Biochemist: The site on this CBS domain-containing protein from Gammaproteobacteria mixes acidic side chains with hydrophobic patches. How can a nanobody cover the greasy parts while satisfying the charges?

The target: MHVADIMTTRLATIAMDDRLETIKEIFDQAPFRHLLVVEEGELVGVLTDTDLFQALSPYLGSQTEQLRDVQTLHKRAHQVMTRHPITVSPRMSLQAAASLMLDKGVSCLPVLDNGELVGIVTWKDLLRACINQGCFQG

The starting nanobody: QVQLQESGGGLVQPGGSLRLSCAASGTSLELNANGWYRQAPGKERELVASIYGGDITRYAESVEGRFTISRDNVKNTLYLQMNSLKPEDTAMYYCRDKSGSSWGQGTQVTVSS

The two are predicted to dock like this:
Amino acid sequence: MHVADIMTTRLATIAMDDRLETIKEIFDQAPFRHLLVVEEGELVGVLTDTDLFQALSPYLGSQTEQLRDVQTLHKRAHQVMTRHPITVSPRMSLQAAASLMLDKGVSCLPVLDNGELVGIVTWKDLLRACINQGCFQG
Amino acid sequence: QVQLQESGGGLVQPGGSLRLSCAASGTSLELNANGWYRQAPGKERELVASIYGGDITRYAESVEGRFTISRDNVKNTLYLQMNSLKPEDTAMYYCRDKSGSSWGQGTQVTVSS
Repeated sequence: MHVADIMTTRLATIAMDDRLETIKEIFDQAPFRHLLVVEEGELVGVLTDTDLFQALSPYLGSQTEQLRDVQTLHKRAHQVMTRHPITVSPRMSLQAAASLMLDKGVSCLPVLDNGELVGIVTWKDLLRACINQGCFQG
Repeated sequence: QVQLQESGGGLVQPGGSLRLSCAASGTSLELNANGWYRQAPGKERELVASIYGGDITRYAESVEGRFTISRDNVKNTLYLQMNSLKPEDTAMYYCRDKSGSSWGQGTQVTVSS
């Protein structure tokens, strides 16, 4: 099996200039934990819920909230995203994709086919594929 | 290949309403960041409304409360409902993936008595 066989092709995207306020609301409403940052049709970064948590003030919504804390919501995606994300081909084997994820410490791999963003594969996608093939049967 | 086609513009009286449509092919609108833009003669193109995954919406201050962006995932179509139209809303209106690099022909909205 290859990455193309299990990858997600319905991609959650944002633009480089989208504000963290918007991104926070997306993560609050949706089950996915990764956003692909795309500019002029090209993948330029990945933004995770962890990246968001690290960029927002811990005092937001607290009794000690100040204007500078609220202003952290005005940061833009390009200021907090992971640039130059590790990507894979749709023809990569699942074993190689899983090994790459573990070796590089990443939870997702955007999929490029001849420079075009065509999908994303996550550790959950790999785990699901493994379960469906019976890899945990004794 | 992604294609977005605008329609639904026209001539309306001040205080009237229009609903713009943007038919998409080659992609799903459900999770993409999409927007409606407008350009009046002699002015820069401006973002009017955005919709994101999770049905999160954002509006320019000049249209908030009057315009509503929405999406029909079955028809793969983006909408802009424009109410309480004013002469200053006169412009060519465009839909686009916010991350895209090209523009369609747009649809003209003219608010005049």

Structural biologist: Every structure and effect on binding here comes from a model, with no experiment behind it. Numbering runs sequentially along each chain, without an antibody scheme. The binder's CDR1 lies along target residues R10 to T13, CDR2 meets the helix bearing T22, E25 and I26, and CDR3 reaches D18 and E40. Each design is compared with the template, the best one so far.

Biochemist: Take N32→Q with I56→E. Binder N32 grazes target L11 and T13, while I56 rests against E25, I26 and Q29.

Structural biologist: Predicted affinity falls sharply, and no reliable pose emerges. A carboxylate beside target E25 may be repelled, but either change could be responsible.

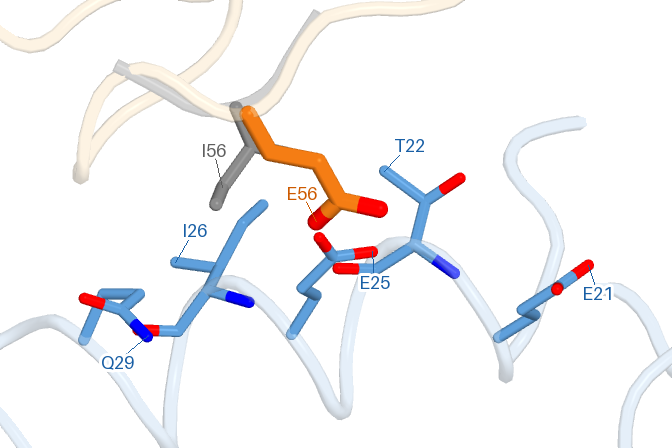
I56→E laid onto the template's pose near target E25, I26 and Q29, with the old side chain gray, the new one orange and target residues blue. In every panel, a dashed line is a polar contact in that particular model; the text counts only contacts that most of the models share.

Biochemist: What about Y52→R with K98→T? Binder Y52 touches target I14, D18, T22 and I26 and hydrogen-bonds to D18. K98 lies against A15 and forms a salt bridge with D18.

Structural biologist: The pair is predicted to destabilize the complex severely, leaving its arrangement uncertain. Both partners of target D18 are replaced at once, so their effects cannot be separated.

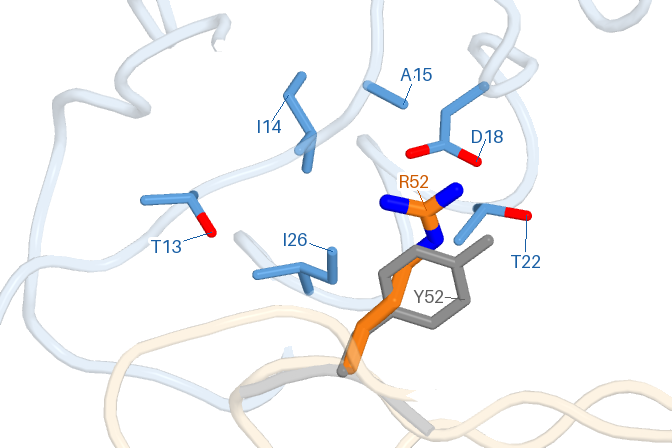
Y52→R overlaid on the template's pose near target I14, D18, T22 and I26.

Biochemist: And K98→R alone, at that contact with target A15 and D18?

Structural biologist: Predicted affinity is about the same, so the template stays. Arginine keeps the salt bridge but not the A15 contact, suggesting that either positive side chain can serve D18.

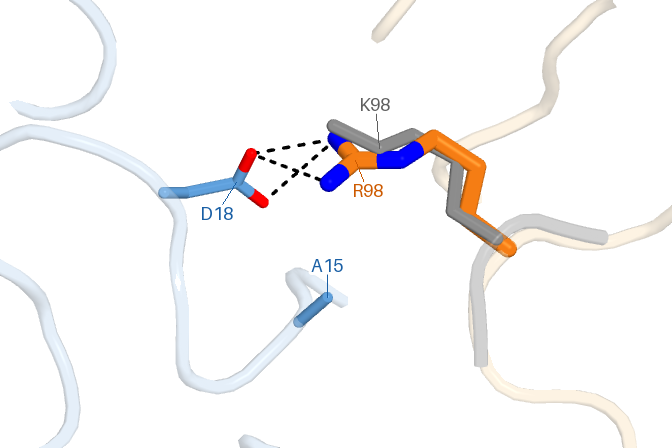
K98→R beside target A15 and D18.

Biochemist: Next is Y52→F, at the hydrogen bond to target D18, with S101→Y, where serine touches target E40.

Structural biologist: That is expected to hurt badly, and the model cannot settle on a pose. The missing hydroxyl at 52 or the added bulk at 101 could account for it.

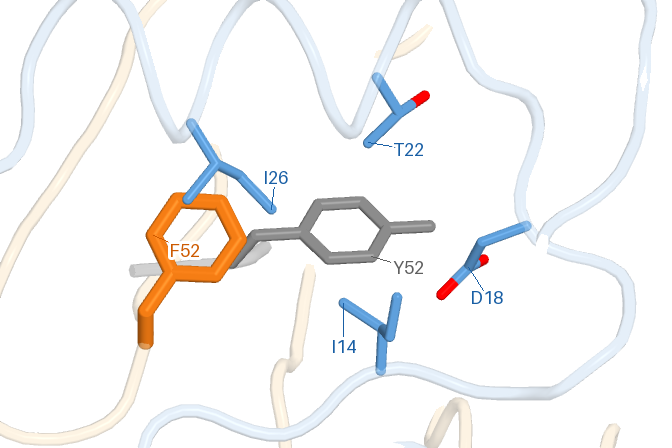
Y52→F among target I14, D18, T22 and I26.

Biochemist: How does I56→P fare, where isoleucine meets target E25, I26 and Q29?

Structural biologist: Predicted affinity drops steeply, with no trustworthy placement. Proline restricts the backbone and lacks an amide hydrogen, so it may distort CDR2.

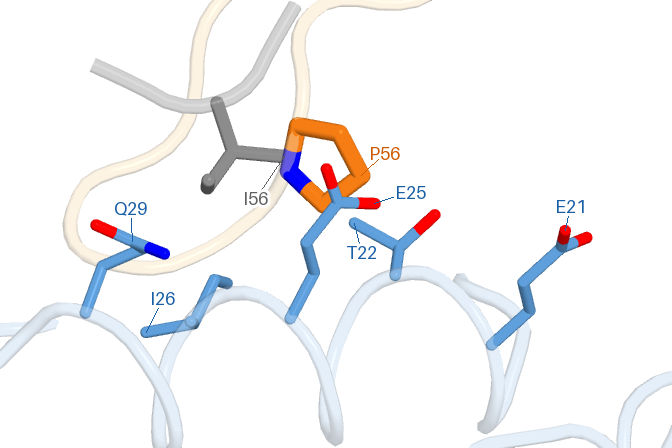
I56→P overlaid on the template's pose near target E25, I26 and Q29.

Biochemist: And I56→V, against those same residues?

Structural biologist: It is predicted to stabilize the complex and becomes the template. Valine still touches target E25, I26 and Q29, so the contacts don't explain the gain. Perhaps a shorter branched side chain sits more easily against the helix.

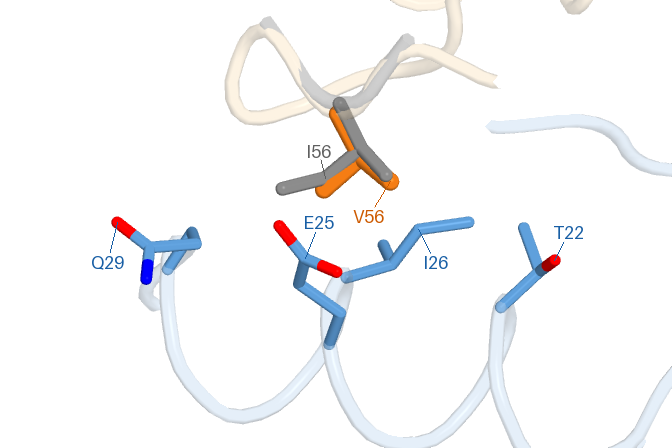
I56→V against target E25, I26 and Q29.

Biochemist: Binder R58 leans on and hydrogen-bonds to target T22, and forms a salt bridge with E25. What does R58→F do?

Structural biologist: A large fall in predicted affinity follows, and the pose becomes unreliable. Phenylalanine can make neither polar interaction, and probably puts a rigid, nonpolar ring beside acidic groups.

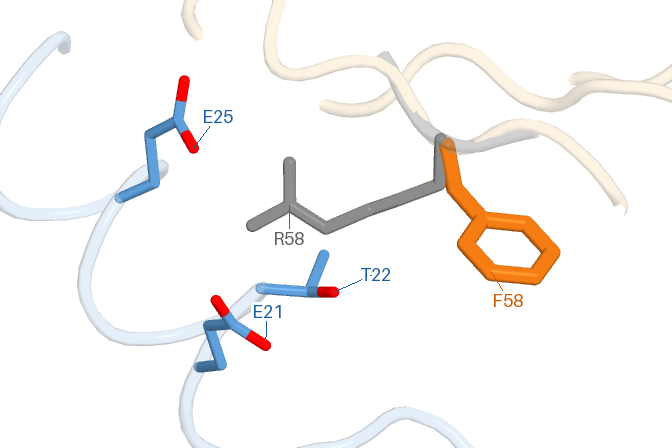
R58→F overlaid on the template's pose near target E21, T22 and E25.

Biochemist: What of Y52→L, where the tyrosine spans target I14, D18, T22 and I26?

Structural biologist: It is expected to hurt greatly, and no convincing complex forms. Leucine offers neither a flat ring nor a donor for D18, so hydrophobicity alone seems insufficient.

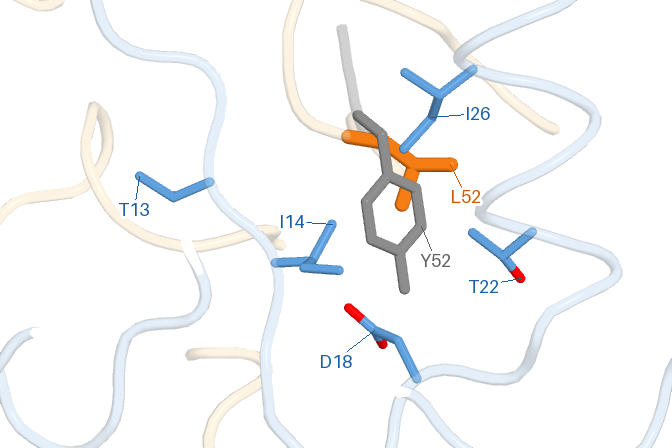
Y52→L among target I14, D18, T22 and I26.

Biochemist: Then Y52→K, placing a positive charge where tyrosine bonds to target D18?

Structural biologist: The change is predicted to destabilize the complex strongly, without a dependable pose. Lysine could in principle pair with D18, but its flexible chain probably replaces the ring's packing poorly.

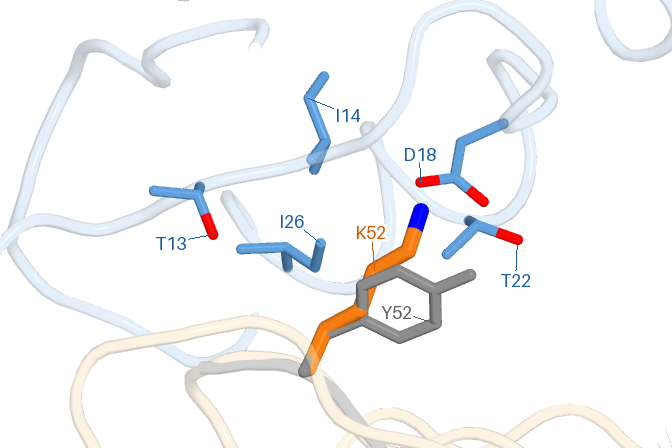
Y52→K overlaid on the template's pose near target I14, D18, T22 and I26.

Biochemist: Binder R96 only brushes target E40. What happens with R96→I?

Structural biologist: Predicted affinity falls. Isoleucine makes no lasting target contact, and binder S99 loses its hydrogen bond to the backbone of target V38. Arginine may help position CDR3 while offering positive charge near E40.

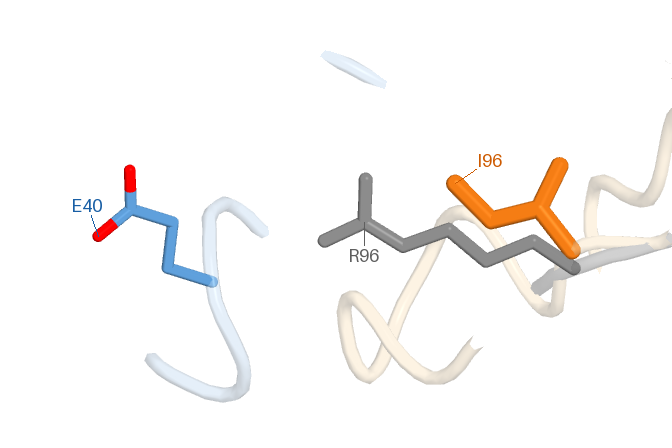
R96→I near target E40.

Biochemist: Consider Y52→R by itself, at the contact with target I14, D18, T22 and I26.

Structural biologist: Predicted affinity plunges and the placement is uncertain, even with binder K98 intact. As with lysine, charge apparently cannot stand in for tyrosine's shape.

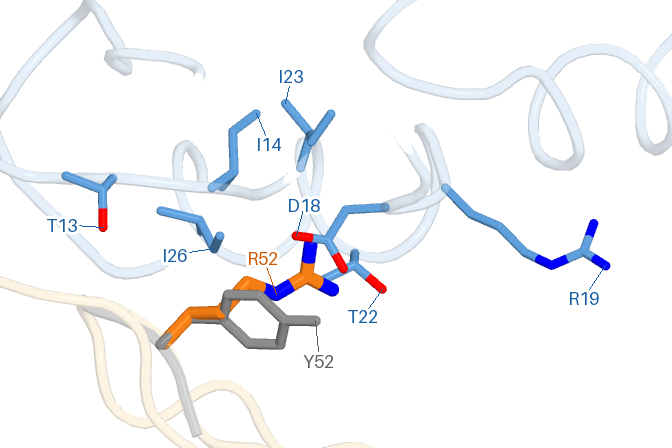
Y52→R overlaid on the template's pose near target D18, T22 and I26.

Biochemist: And Y52→F by itself, removing only the hydroxyl that bonds to target D18?

Structural biologist: This is expected to hurt severely, again with no credible pose. Since the ring remains, the likeliest reason is the lost hydrogen bond. Covering a carboxylate without giving it a partner is generally costly.

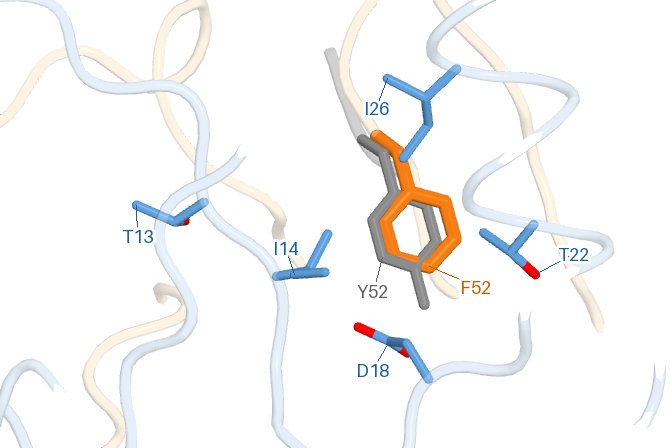
Y52→F overlaid on the template's pose near target I14, D18, T22 and I26.

Biochemist: Binder G54 makes glancing contact with target Q29 and A30. What about G54→H?

Structural biologist: Histidine is predicted to destabilize the complex heavily, and the pose is unresolved. The ring may lack room, or the loop may need backbone angles that favor glycine.

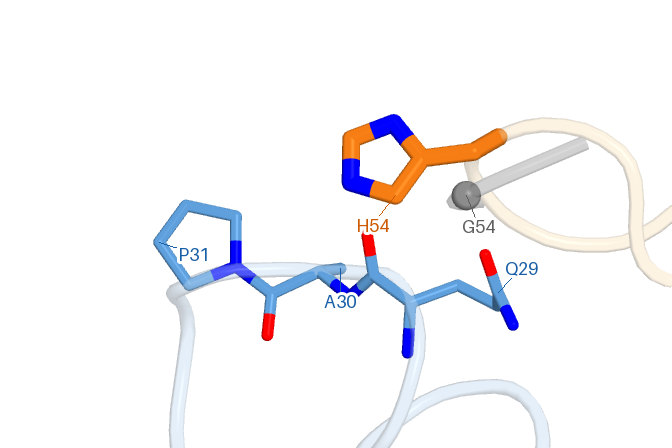
G54→H overlaid on the template's pose near target Q29, A30 and P31.

Biochemist: Suppose R58→G removes the side chain that engages target T22 and E25.

Structural biologist: Predicted affinity declines, though less than with phenylalanine. Glycine has no stable contact with the target. Together, these designs suggest that losing arginine's polar interactions is costly, and that an ill-suited ring adds to the cost.

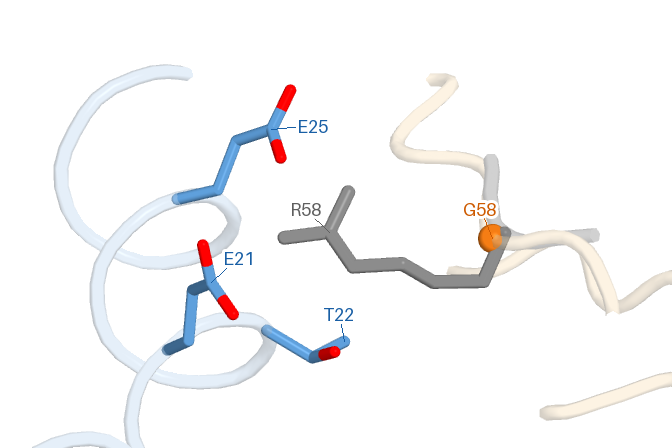
R58→G near target E21, T22 and E25.

Biochemist: How about Y52→N with S101→A, where the old residues bond to target D18 and touch E40, respectively?

Structural biologist: Together they are expected to hurt a great deal, and the model finds no clear pose. Asparagine is probably too short to reproduce tyrosine's contacts, although the alanine's share is unknown.

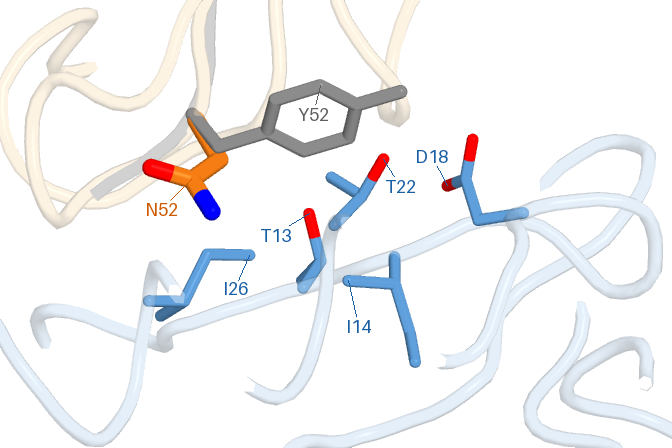
Y52→N overlaid on the template's pose near target I14, D18, T22 and I26.

Biochemist: Binder G53 just skims target I26 and F32. What does G53→A do?

Structural biologist: Predicted affinity rises, and this becomes the template, retaining V56. Alanine nestles against target F32, and binder K98 picks up contact with A15. The methyl probably fills a small hydrophobic gap and may also steady the loop.

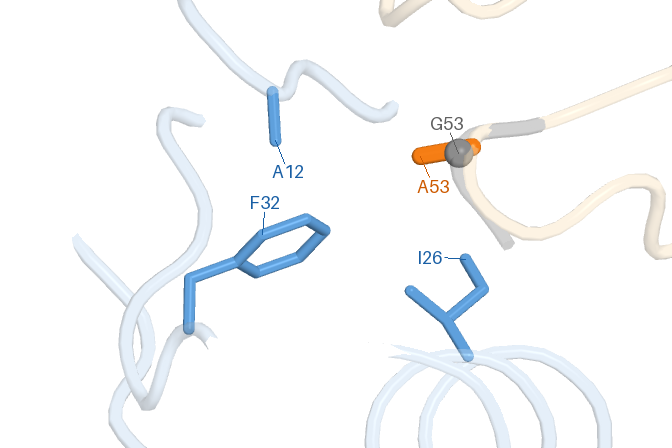
G53→A beside target A12, I26 and F32.

Biochemist: And S101→K, where serine rests on target E40?

Structural biologist: It is expected to make little difference, so serine stays. Lysine touches target E40 and G41 but forms no salt bridge. Merely placing a positive charge near an acid is apparently not enough.

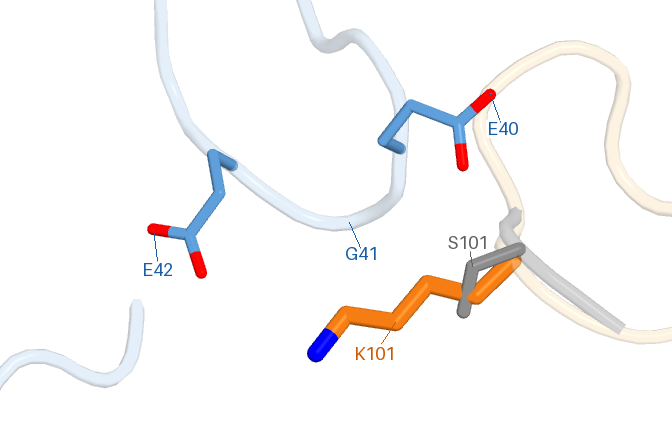
S101→K near target E40, G41 and E42.

Biochemist: Now N34→V with S99→G. Binder N34 has no persistent target contact. S99 touches target V38 and makes backbone hydrogen bonds with E40 and G41.

Structural biologist: The pair is predicted to stabilize the complex and becomes the template. V34 still makes no regular target contact, while G99 gives up V38 but keeps the backbone bonds. Binder R96 gains a salt bridge with target E40, and V56 firms up its contact with Q29. Glycine may let CDR3 settle differently, or valine may support the loops from within, but neither can be credited alone.

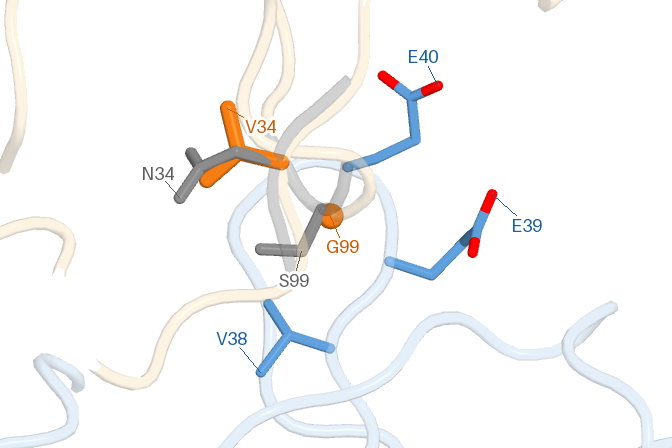
S99→G, made together with N34→V, with target V38, E39 and E40 drawn.

Biochemist: Which design is best overall?

Structural biologist: That one, carrying N34→V, G53→A, I56→V and S99→G. Its predicted affinity is far above the starting nanobody's, and its interface is modelled with confidence.

Its sequence: QVQLQESGGGLVQPGGSLRLSCAASGTSLELNAVGWYRQAPGKERELVASIYAGDVTRYAESVEGRFTISRDNVKNTLYLQMNSLKPEDTAMYYCRDKGGSSWGQGTQVTVSS

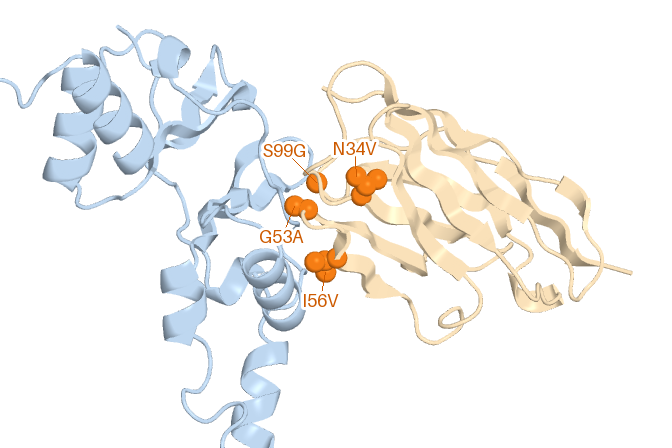
The whole final complex, with the target pale blue, the binder pale orange and the side chains that differ from the start as orange spheres.

Biochemist: So what does this target want from a binder?

Structural biologist: The predictions favor tyrosine at binder position 52, with its ring against target T22 and I26 and its hydroxyl bonded to D18. They favor positive partners for the target's acids: R58 for E25, R96 for E40, and lysine or arginine at 98 for D18. Small nonpolar side chains suit the nearby surface, with A53 against target F32 and V56 against the helix.

Backbone hydrogen bonds hold the edges, from binder L31 and A33 to target T13, and from G99 to E40 and G41. G99 is favored in combination with V34, while position 101 accepts serine or lysine. Binder E30 pairs with target R10, though no design tests that contact.

The predictions argue against replacing binder Y52, even with phenylalanine, and against removing the arginines at 58 and 96. They also disfavor histidine at 54, proline at 56 and, less certainly, an acid at 56 facing target E25.